# A nanobody against tropinone reductase I

The binder covers a surface where the edge of a target strand lies between helices, one of which offers a hydrophobic patch. The target is tropinone reductase I from Phaseoleae, possibly just one domain. Every structure and outcome here is a computed prediction, untested in any assay.

Target sequence: MAETKLSCFKDKRWSLHGMTALVTGGTRGIGHAIAEELAEFGAAVHVCARKQQDIDRCLEEWNNKGLRITGSVCDVQSHDQRKKLMENVAFIFQGKLNILV

Starting nanobody: EVQLQASGGGLVQAGGSLRLSCAASGRISSIYPYAWFRQAPGKEREFVTAINWNGGSTSYTDSVKGRFTISRDNAKNTVYLEMNSLKPEDTAVYYCATGFKYYDGGFREAEAYKYWGQGTQVTVSS

In silico complex, binder last:
Amino acid sequence: MAETKLSCFKDKRWSLHGMTALVTGGTRGIGHAIAEELAEFGAAVHVCARKQQDIDRCLEEWNNKGLRITGSVCDVQSHDQRKKLMENVAFIFQGKLNILV
Amino acid sequence: EVQLQASGGGLVQAGGSLRLSCAASGRISSIYPYAWFRQAPGKEREFVTAINWNGGSTSYTDSVKGRFTISRDNAKNTVYLEMNSLKPEDTAVYYCATGFKYYDGGFREAEAYKYWGQGTQVTVSS
């Protein structure tokens, strides 16, 4: 009974398979939780944040959990850095971004 | 631990072809791009090509466009570099790399890749 509901919930992990997501501010707080949850549901996720050390720490943590997450440094208030971010995201996701947070 | 094993190098005549392979083992996210870099004697390591996680995006340095083709087989965790119409200036050690976790300069920069293979020598005689 309860195990069946837990199994159904975990089976929804495949419901985001093939989806792509970019999570801004994804190394701390709500952004970190969203990135992790989307990846647990099967999405391919790219996160950005301002500090390389935070990116490195989170990516190691997520890689150890087997989550499909990449990351890069970007201050989203910088026009130049946003442009570079979108170029990298377009390369990684073949220009298909389904979810933007 | 992640390990990359590059193979398939050798000696060929100008105009010839080679196919390089890079087999990855260990815990590697399937979303990571792969890249080939090369380093000729006395020169800095340079970007050759990269491929995204599903093969839908590729990028090539100008000097190899139309001659080199990158591909990947995610079931085997292996990336390939088909090199045709080889020239003496293609002589170099070719390195495969993966792990896109550094932004500094983007996917064409060596800093974007955490994991590196040992390299395989390609020598093109005139």
């Amino acid at each position: 009974m309860a195990e069946t509901k837990l199994s159904c919930f975990k089976d929804k992990r495949w419901s985001l398979h093939g989806m792509t997501a970019l999570v801004t501010g994804g190394t701390r707080g709500i952004g970190h939780a969203i990135a992790e949850e989307l990846a647990e549901f099967g999405a391919a996720v790219h996160v950005c944040a301002r500090k390389q050390q935070d990116i490195d720490r989170c990516l190691e943590e997520w890689n150890n959990k087997g989550l499909r997450i990449t990351g890069s440094v970007c201050d989203v208030q910088s026009h130049d850095q946003r442009k570079k971010l979108m170029e990298n995201v377009a390369f990684i996701f073949q220009g298909k971004l389904n979810i933007l947070v | 631990e992640v390990q990359l094993q590059a193979s398939g190098g050798g000696l060929v005549q100008a105009g010839g072809s080679l196919r390089l392979s890079c087999a990855a083992s260990g815990r590697i996210s399937s979303i990571y791009p792969y890249a080939w870099f090369r380093q000729a004697p006395g020169k800095e390591r340079e970007f050759v090509t990269a491929i995204n996680w599903n093969g839908g995006s590729t990028s090539y340095t100008d000097s190899v466009k139309g001659r080199f083709t990158i591909s990947r087989d995610n079931a085997k965790n292996t990336v390939y570099l088909e090199m045709n119409s080889l020239k003496p200036e293609d002589t170099a050690v070719y390195y495969c790399a993966t792990g896109f976790k550094y932004y500094d300069g983007g996917f064409r920069e060596a800093e974007a890749y955490k994991y590196w293979g040992q390299g395989t020598q390609v020598t093109v005689s005139s």

Numbering is sequential along each chain, not by an antibody scheme. All mutations are in the binder's antigen-binding loops, CDR1 to CDR3. Each mutant is built from and compared with the reference, the best design so far.

## Threonine in place of Ile28, lysine in place of Tyr32, serine in place of Gly56

In CDR1, Ile28 grazes target Asn63 and Tyr32 rests on target Thr70; Gly56 of CDR2 brushes target Gln94. Predicted binding is weaker, with no reliable pose. Losing the aromatic ring may contribute, but the mutations cannot be separated.

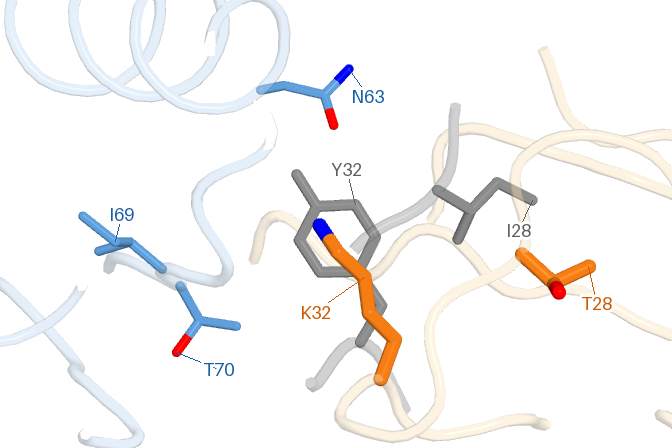
Lysine in place of Tyr32 and threonine in place of Ile28 near target Asn63 and Thr70, with old side chains gray, new ones orange and target residues blue. The close-ups each come from a single predicted structure, whose polar contacts are dashed; a bond that most other predictions lack is treated as absent in the text.

## Threonine in place of Asn52, glutamate in place of Gly105

Asn52 of CDR2 packs against target Phe91 and Ile92 and hydrogen-bonds to their backbone; Gly105 of CDR3 skims target Lys84. The pair is predicted to be deleterious and leaves the placement uncertain. Threonine may lack the reach of asparagine's amide.

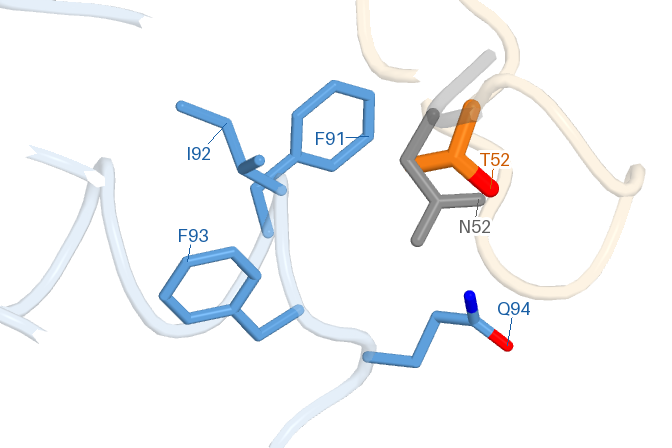
Threonine in place of Asn52, beside target Phe91 and Ile92.

## Proline in place of Ser57, leucine in place of Phe107

Both old residues touch target Phe91, and Ser57 also hydrogen-bonds to its backbone. Modelled binding weakens, and no dependable pose emerges. Proline may distort CDR2, while leucine gives up aromatic packing.

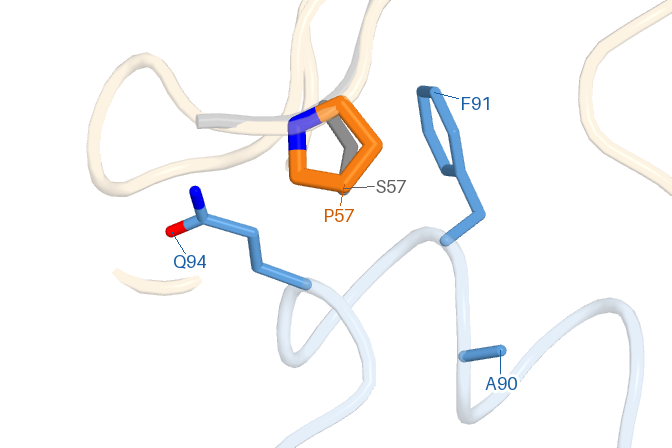
Proline in place of Ser57 near target Phe91, overlaid on the reference pose.

## Leucine in place of Trp53, phenylalanine in place of Tyr103, valine in place of Phe107

Trp53 packs against target Ile92 and hydrogen-bonds to its backbone. Tyr103 lies on target Ser72 and Asn88, and Phe107 on target Phe91. Predicted binding is weaker, without a credible pose. Removing two aromatic side chains plausibly leaves the hydrophobic patch poorly covered.

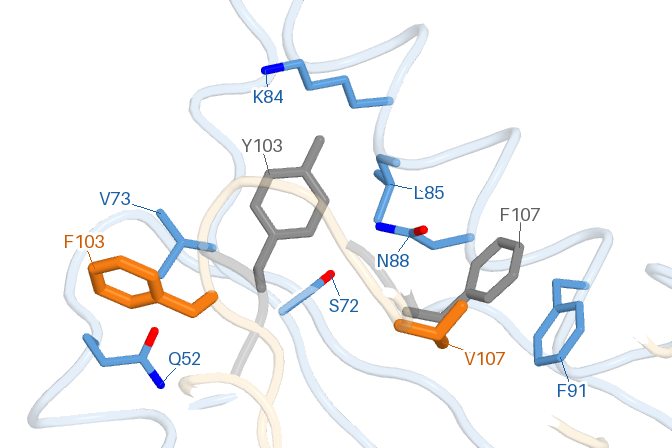
Phenylalanine in place of Tyr103 and valine in place of Phe107, near target Ser72, Asn88 and Phe91.

## Arginine in place of Ser30, leucine in place of Tyr103

Ser30 hydrogen-bonds to target Arg68, while Tyr103 meets target Ser72 and Asn88. These mutations are predicted to be deleterious, and the pose is unresolved. Setting one arginine beside another could cause repulsion.

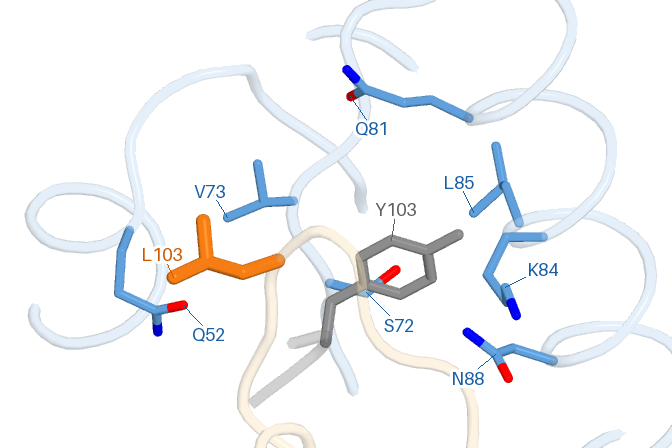
Leucine in place of Tyr103, near target Ser72 and Asn88.

## Tyrosine in place of Phe100, serine in place of Phe107

Phe100 contacts target Asn88 and Ile92; Phe107 contacts target Phe91. The mutant has weaker predicted binding and no trustworthy placement. Both mutations bring hydroxyls to a patch that probably prefers nonpolar partners.

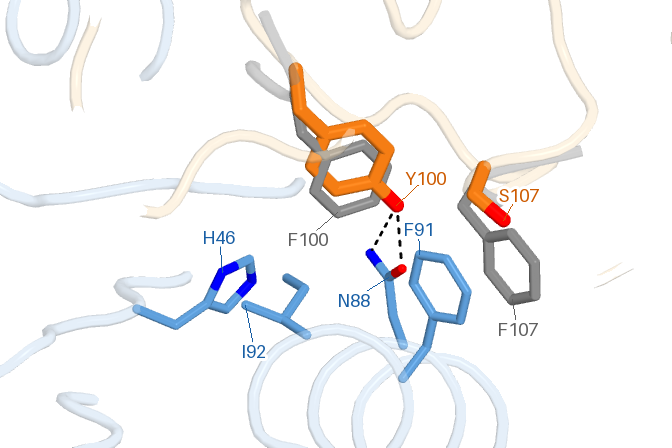
Tyrosine in place of Phe100 and serine in place of Phe107, around target Asn88, Phe91 and Ile92.

## Arginine in place of Asn54, valine in place of Tyr102, isoleucine in place of Asp104

Asn54 grazes target Gln94, Tyr102 leans on target Gln52 and Asp56, and Asp104 has no lasting contact. Predicted binding is stronger, and this mutant becomes the reference.

Arg54 hydrogen-bonds to the backbone of target Gly18, and Ile104 packs against target Val73 and Gln81. Val102 forms backbone-to-backbone hydrogen bonds with target Gly71 and Val73. Valine favors extended conformations, which may help CDR3 pair with this strand edge, though no mutation is tested alone.

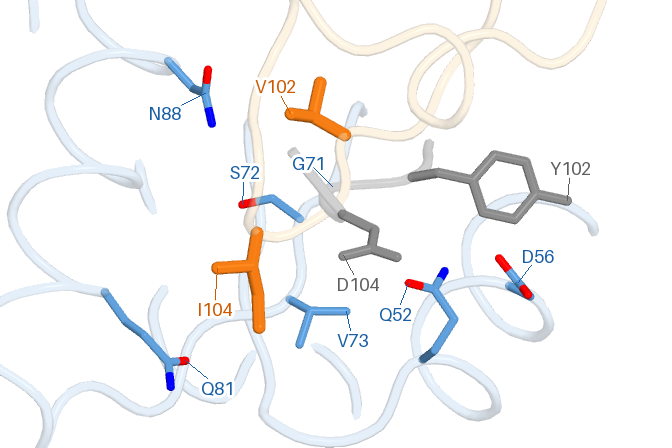
Valine in place of Tyr102 and isoleucine in place of Asp104, along target Gly71 to Val73.

## Tryptophan in place of Ala50, leucine in place of Asn52, serine in place of Gly56

Ala50 sits against target Phe91, Asn52 bonds to the backbone of target Phe91 and Ile92, and Gly56's backbone now bonds to target Gln94. The set is predicted to be strongly deleterious, with no reliable pose. Tryptophan may crowd the patch, and leucine's side chain cannot hydrogen-bond.

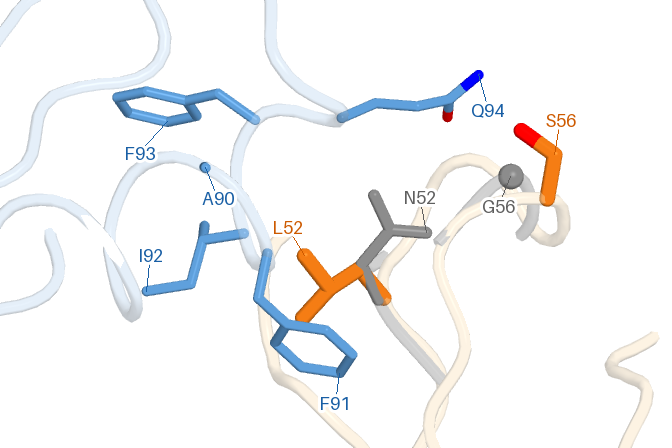
Leucine in place of Asn52 and serine in place of Gly56 near target Phe91 and Gln94, overlaid on the reference pose.

## Arginine in place of Lys101, aspartate in place of Arg108

In CDR3, Lys101 forms a salt bridge with target Asp56, and Arg108 with target Glu87. The pair is predicted to be neutral, so the reference stands. Both bridges disappear, suggesting that neither is essential here.

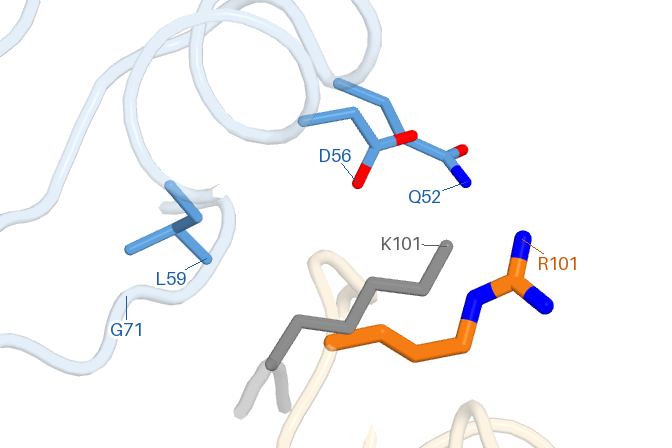
Arginine in place of Lys101, near target Gln52 and Asp56.

## Leucine in place of Ile51, tyrosine in place of Ser57, arginine in place of Lys101

Ile51 skims target Phe91. Ser57 bonds to that residue's backbone and touches target Gln94, while Lys101 pairs with target Asp56. The combination is predicted to be beneficial and is carried forward.

Tyr57 trades the hydrogen bond for packing across target Ala90, Phe91 and Gln94, a plausible source of the gain. Arg101 keeps the salt bridge this time and reaches target Leu59, while Leu51 stays marginal. Elsewhere, Tyr103 gains a hydrogen bond to target Asp56, and Asn52 loses contact with target Ile92.

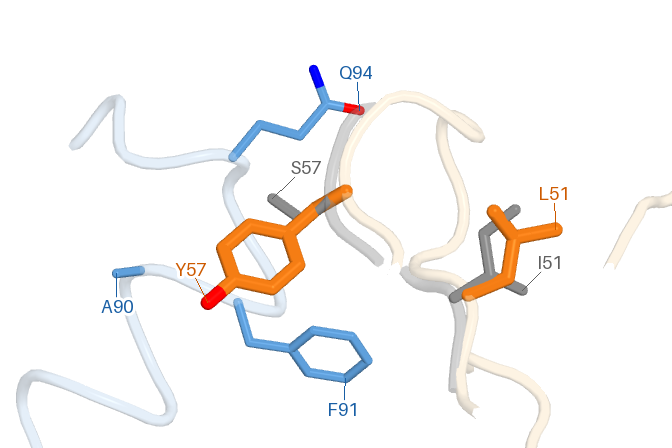
Tyrosine in place of Ser57 and leucine in place of Ile51, by target Ala90, Phe91 and Gln94.

## Valine in place of Asn52, arginine in place of Tyr57, asparagine in place of Tyr103

Asn52 hydrogen-bonds to target Phe91 and Gln94, Tyr57 covers both, and Tyr103 bonds to target Asp56. Predicted binding is much weaker and the placement uncertain. The loss of an amide and two rings could each matter.

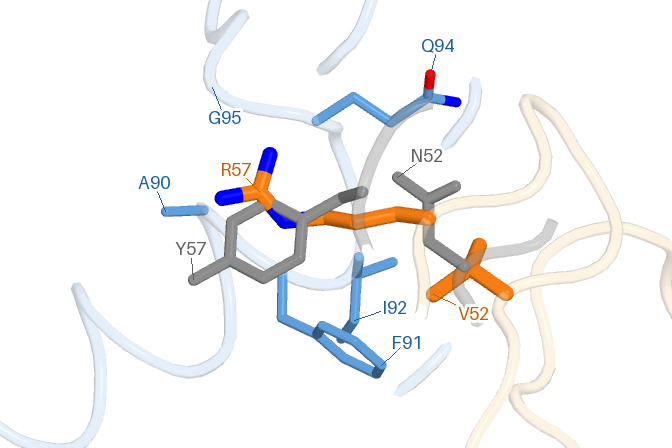
Arginine in place of Tyr57 and valine in place of Asn52, near target Phe91 and Gln94.

## Leucine in place of Arg27, lysine in place of Val102

Arg27 of CDR1 hydrogen-bonds to target Asn64, and Val102 pairs with the target strand. A strongly deleterious effect is predicted, with no convincing pose. Leucine cannot make arginine's side-chain bonds, and lysine may suit the strand pairing less well.

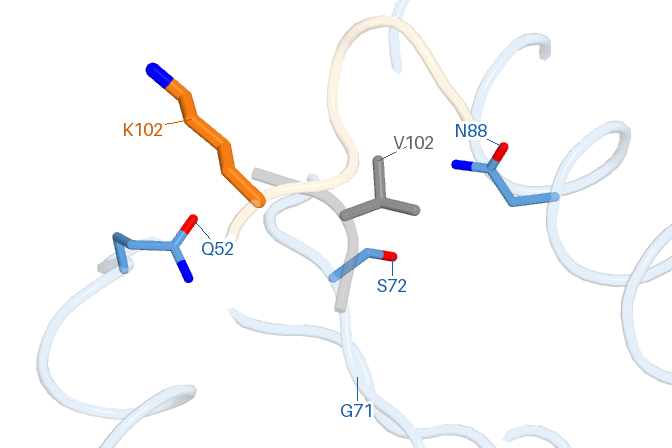
Lysine in place of Val102, beside target Gly71 and Ser72.

## Serine in place of Ile104, arginine in place of Gly106

Ile104 now only brushes target Lys84, and Gly106 grazes target Asn88. Predicted binding is much stronger, making this the reference.

Arg106 lies along target Lys84 and Glu87 and forms a salt bridge with the glutamate. That packing and pairing probably outweigh the lysine's nearby positive charge. Ser104 remains peripheral.

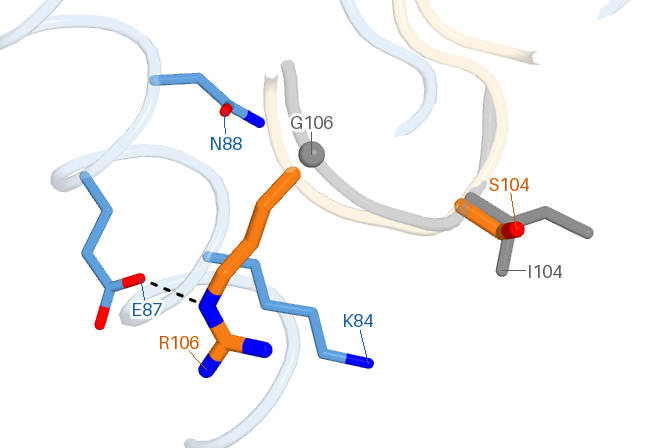
Arginine in place of Gly106 and serine in place of Ile104, by target Lys84 and Glu87.

## Arginine in place of Gly56, glycine in place of Arg106

Gly56 bonds through its backbone to target Gln94, and Arg106 engages target Lys84 and Glu87. The computed result is much weaker binding. Arg56 keeps the backbone bond and adds packing, whereas Gly106 loses the salt bridge and barely reaches the helix. This supports a role for Arg106, although Arg56 could share the blame.

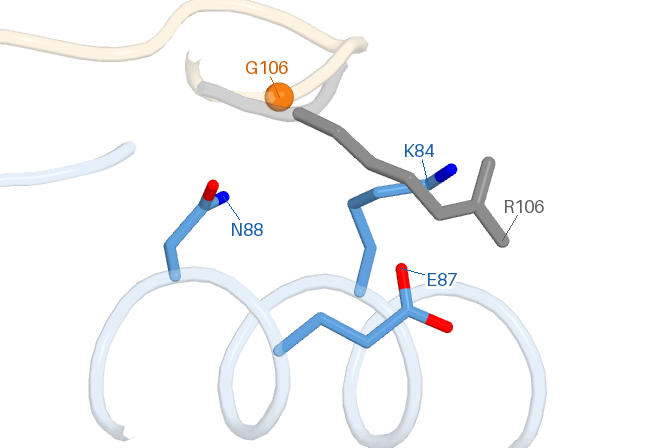
Glycine in place of Arg106, opposite target Lys84 and Glu87.

## Leucine in place of Gly105, tyrosine in place of Phe107

Both old residues now hydrogen-bond through their backbones to target Asn88, and Phe107 rests on target Phe91. The pair is predicted to be strongly deleterious and yields no dependable pose. This close-fitting stretch may have no room for extra atoms.

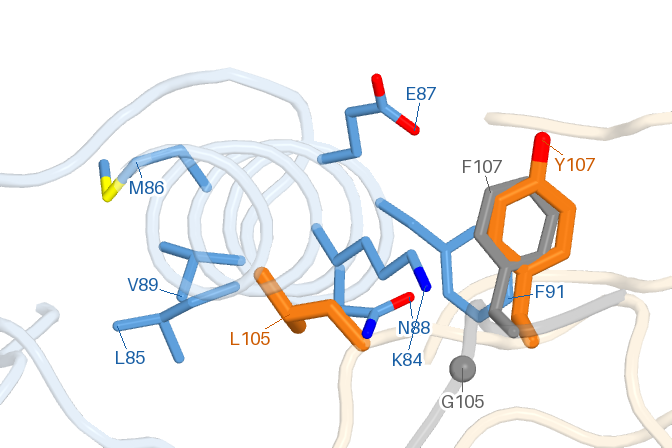
Leucine in place of Gly105 and tyrosine in place of Phe107 near target Asn88 and Phe91, overlaid on the reference pose.

## Lysine in place of Arg54, leucine in place of Gly55

Arg54 bonds to the backbone of target Gly18, while Gly55 skims target Gln94. Predicted binding is far weaker, with the pose unresolved. Lysine may miss that bond, or CDR2 may need glycine's flexibility.

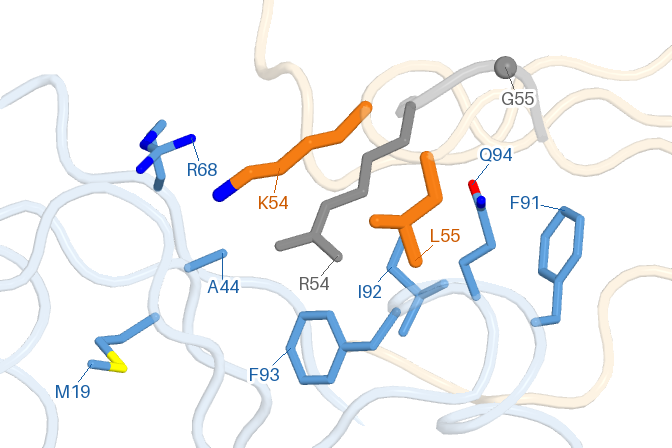
Lysine in place of Arg54 and leucine in place of Gly55, near target Arg68 and Gln94.

## The final design

The best design is the mutant that introduces Ser104 and Arg106, and it retains Leu51, Arg54, Tyr57, Arg101 and Val102. Its interface is modelled with confidence, and its predicted binding is much stronger than the starting nanobody's.

Final sequence: EVQLQASGGGLVQAGGSLRLSCAASGRISSIYPYAWFRQAPGKEREFVTALNWRGGYTSYTDSVKGRFTISRDNAKNTVYLEMNSLKPEDTAVYYCATGFRVYSGRFREAEAYKYWGQGTQVTVSS

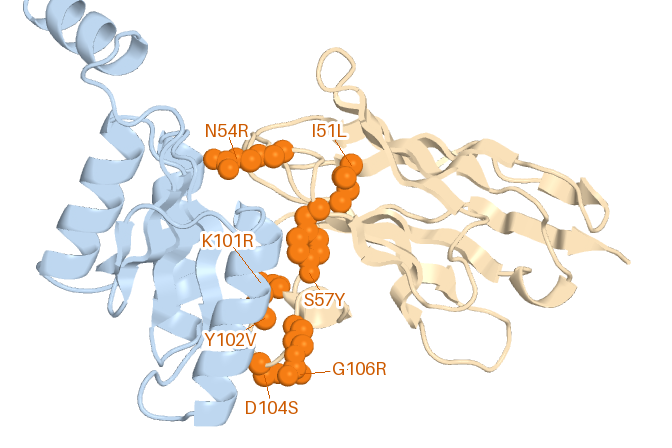
The final complex, with the target pale blue, the binder pale orange and side chains that differ from the start as orange spheres.

## What this target wants

The predictions favor surrounding target Phe91 and Ile92 with aromatic side chains at binder positions 53, 57, 100 and 107, alongside a small Ala50 and a hydrogen-bonding Asn52. They also favor Val102 at the strand edge, Tyr103 toward target Asp56, and arginines at 54 and 106 reaching target Gly18 and Glu87.

They argue against shrinking those aromatics, replacing Asn52, or enlarging binder Gly55, Gly56 and Gly105. Because mutations always come in groups, each single-position preference remains an inference.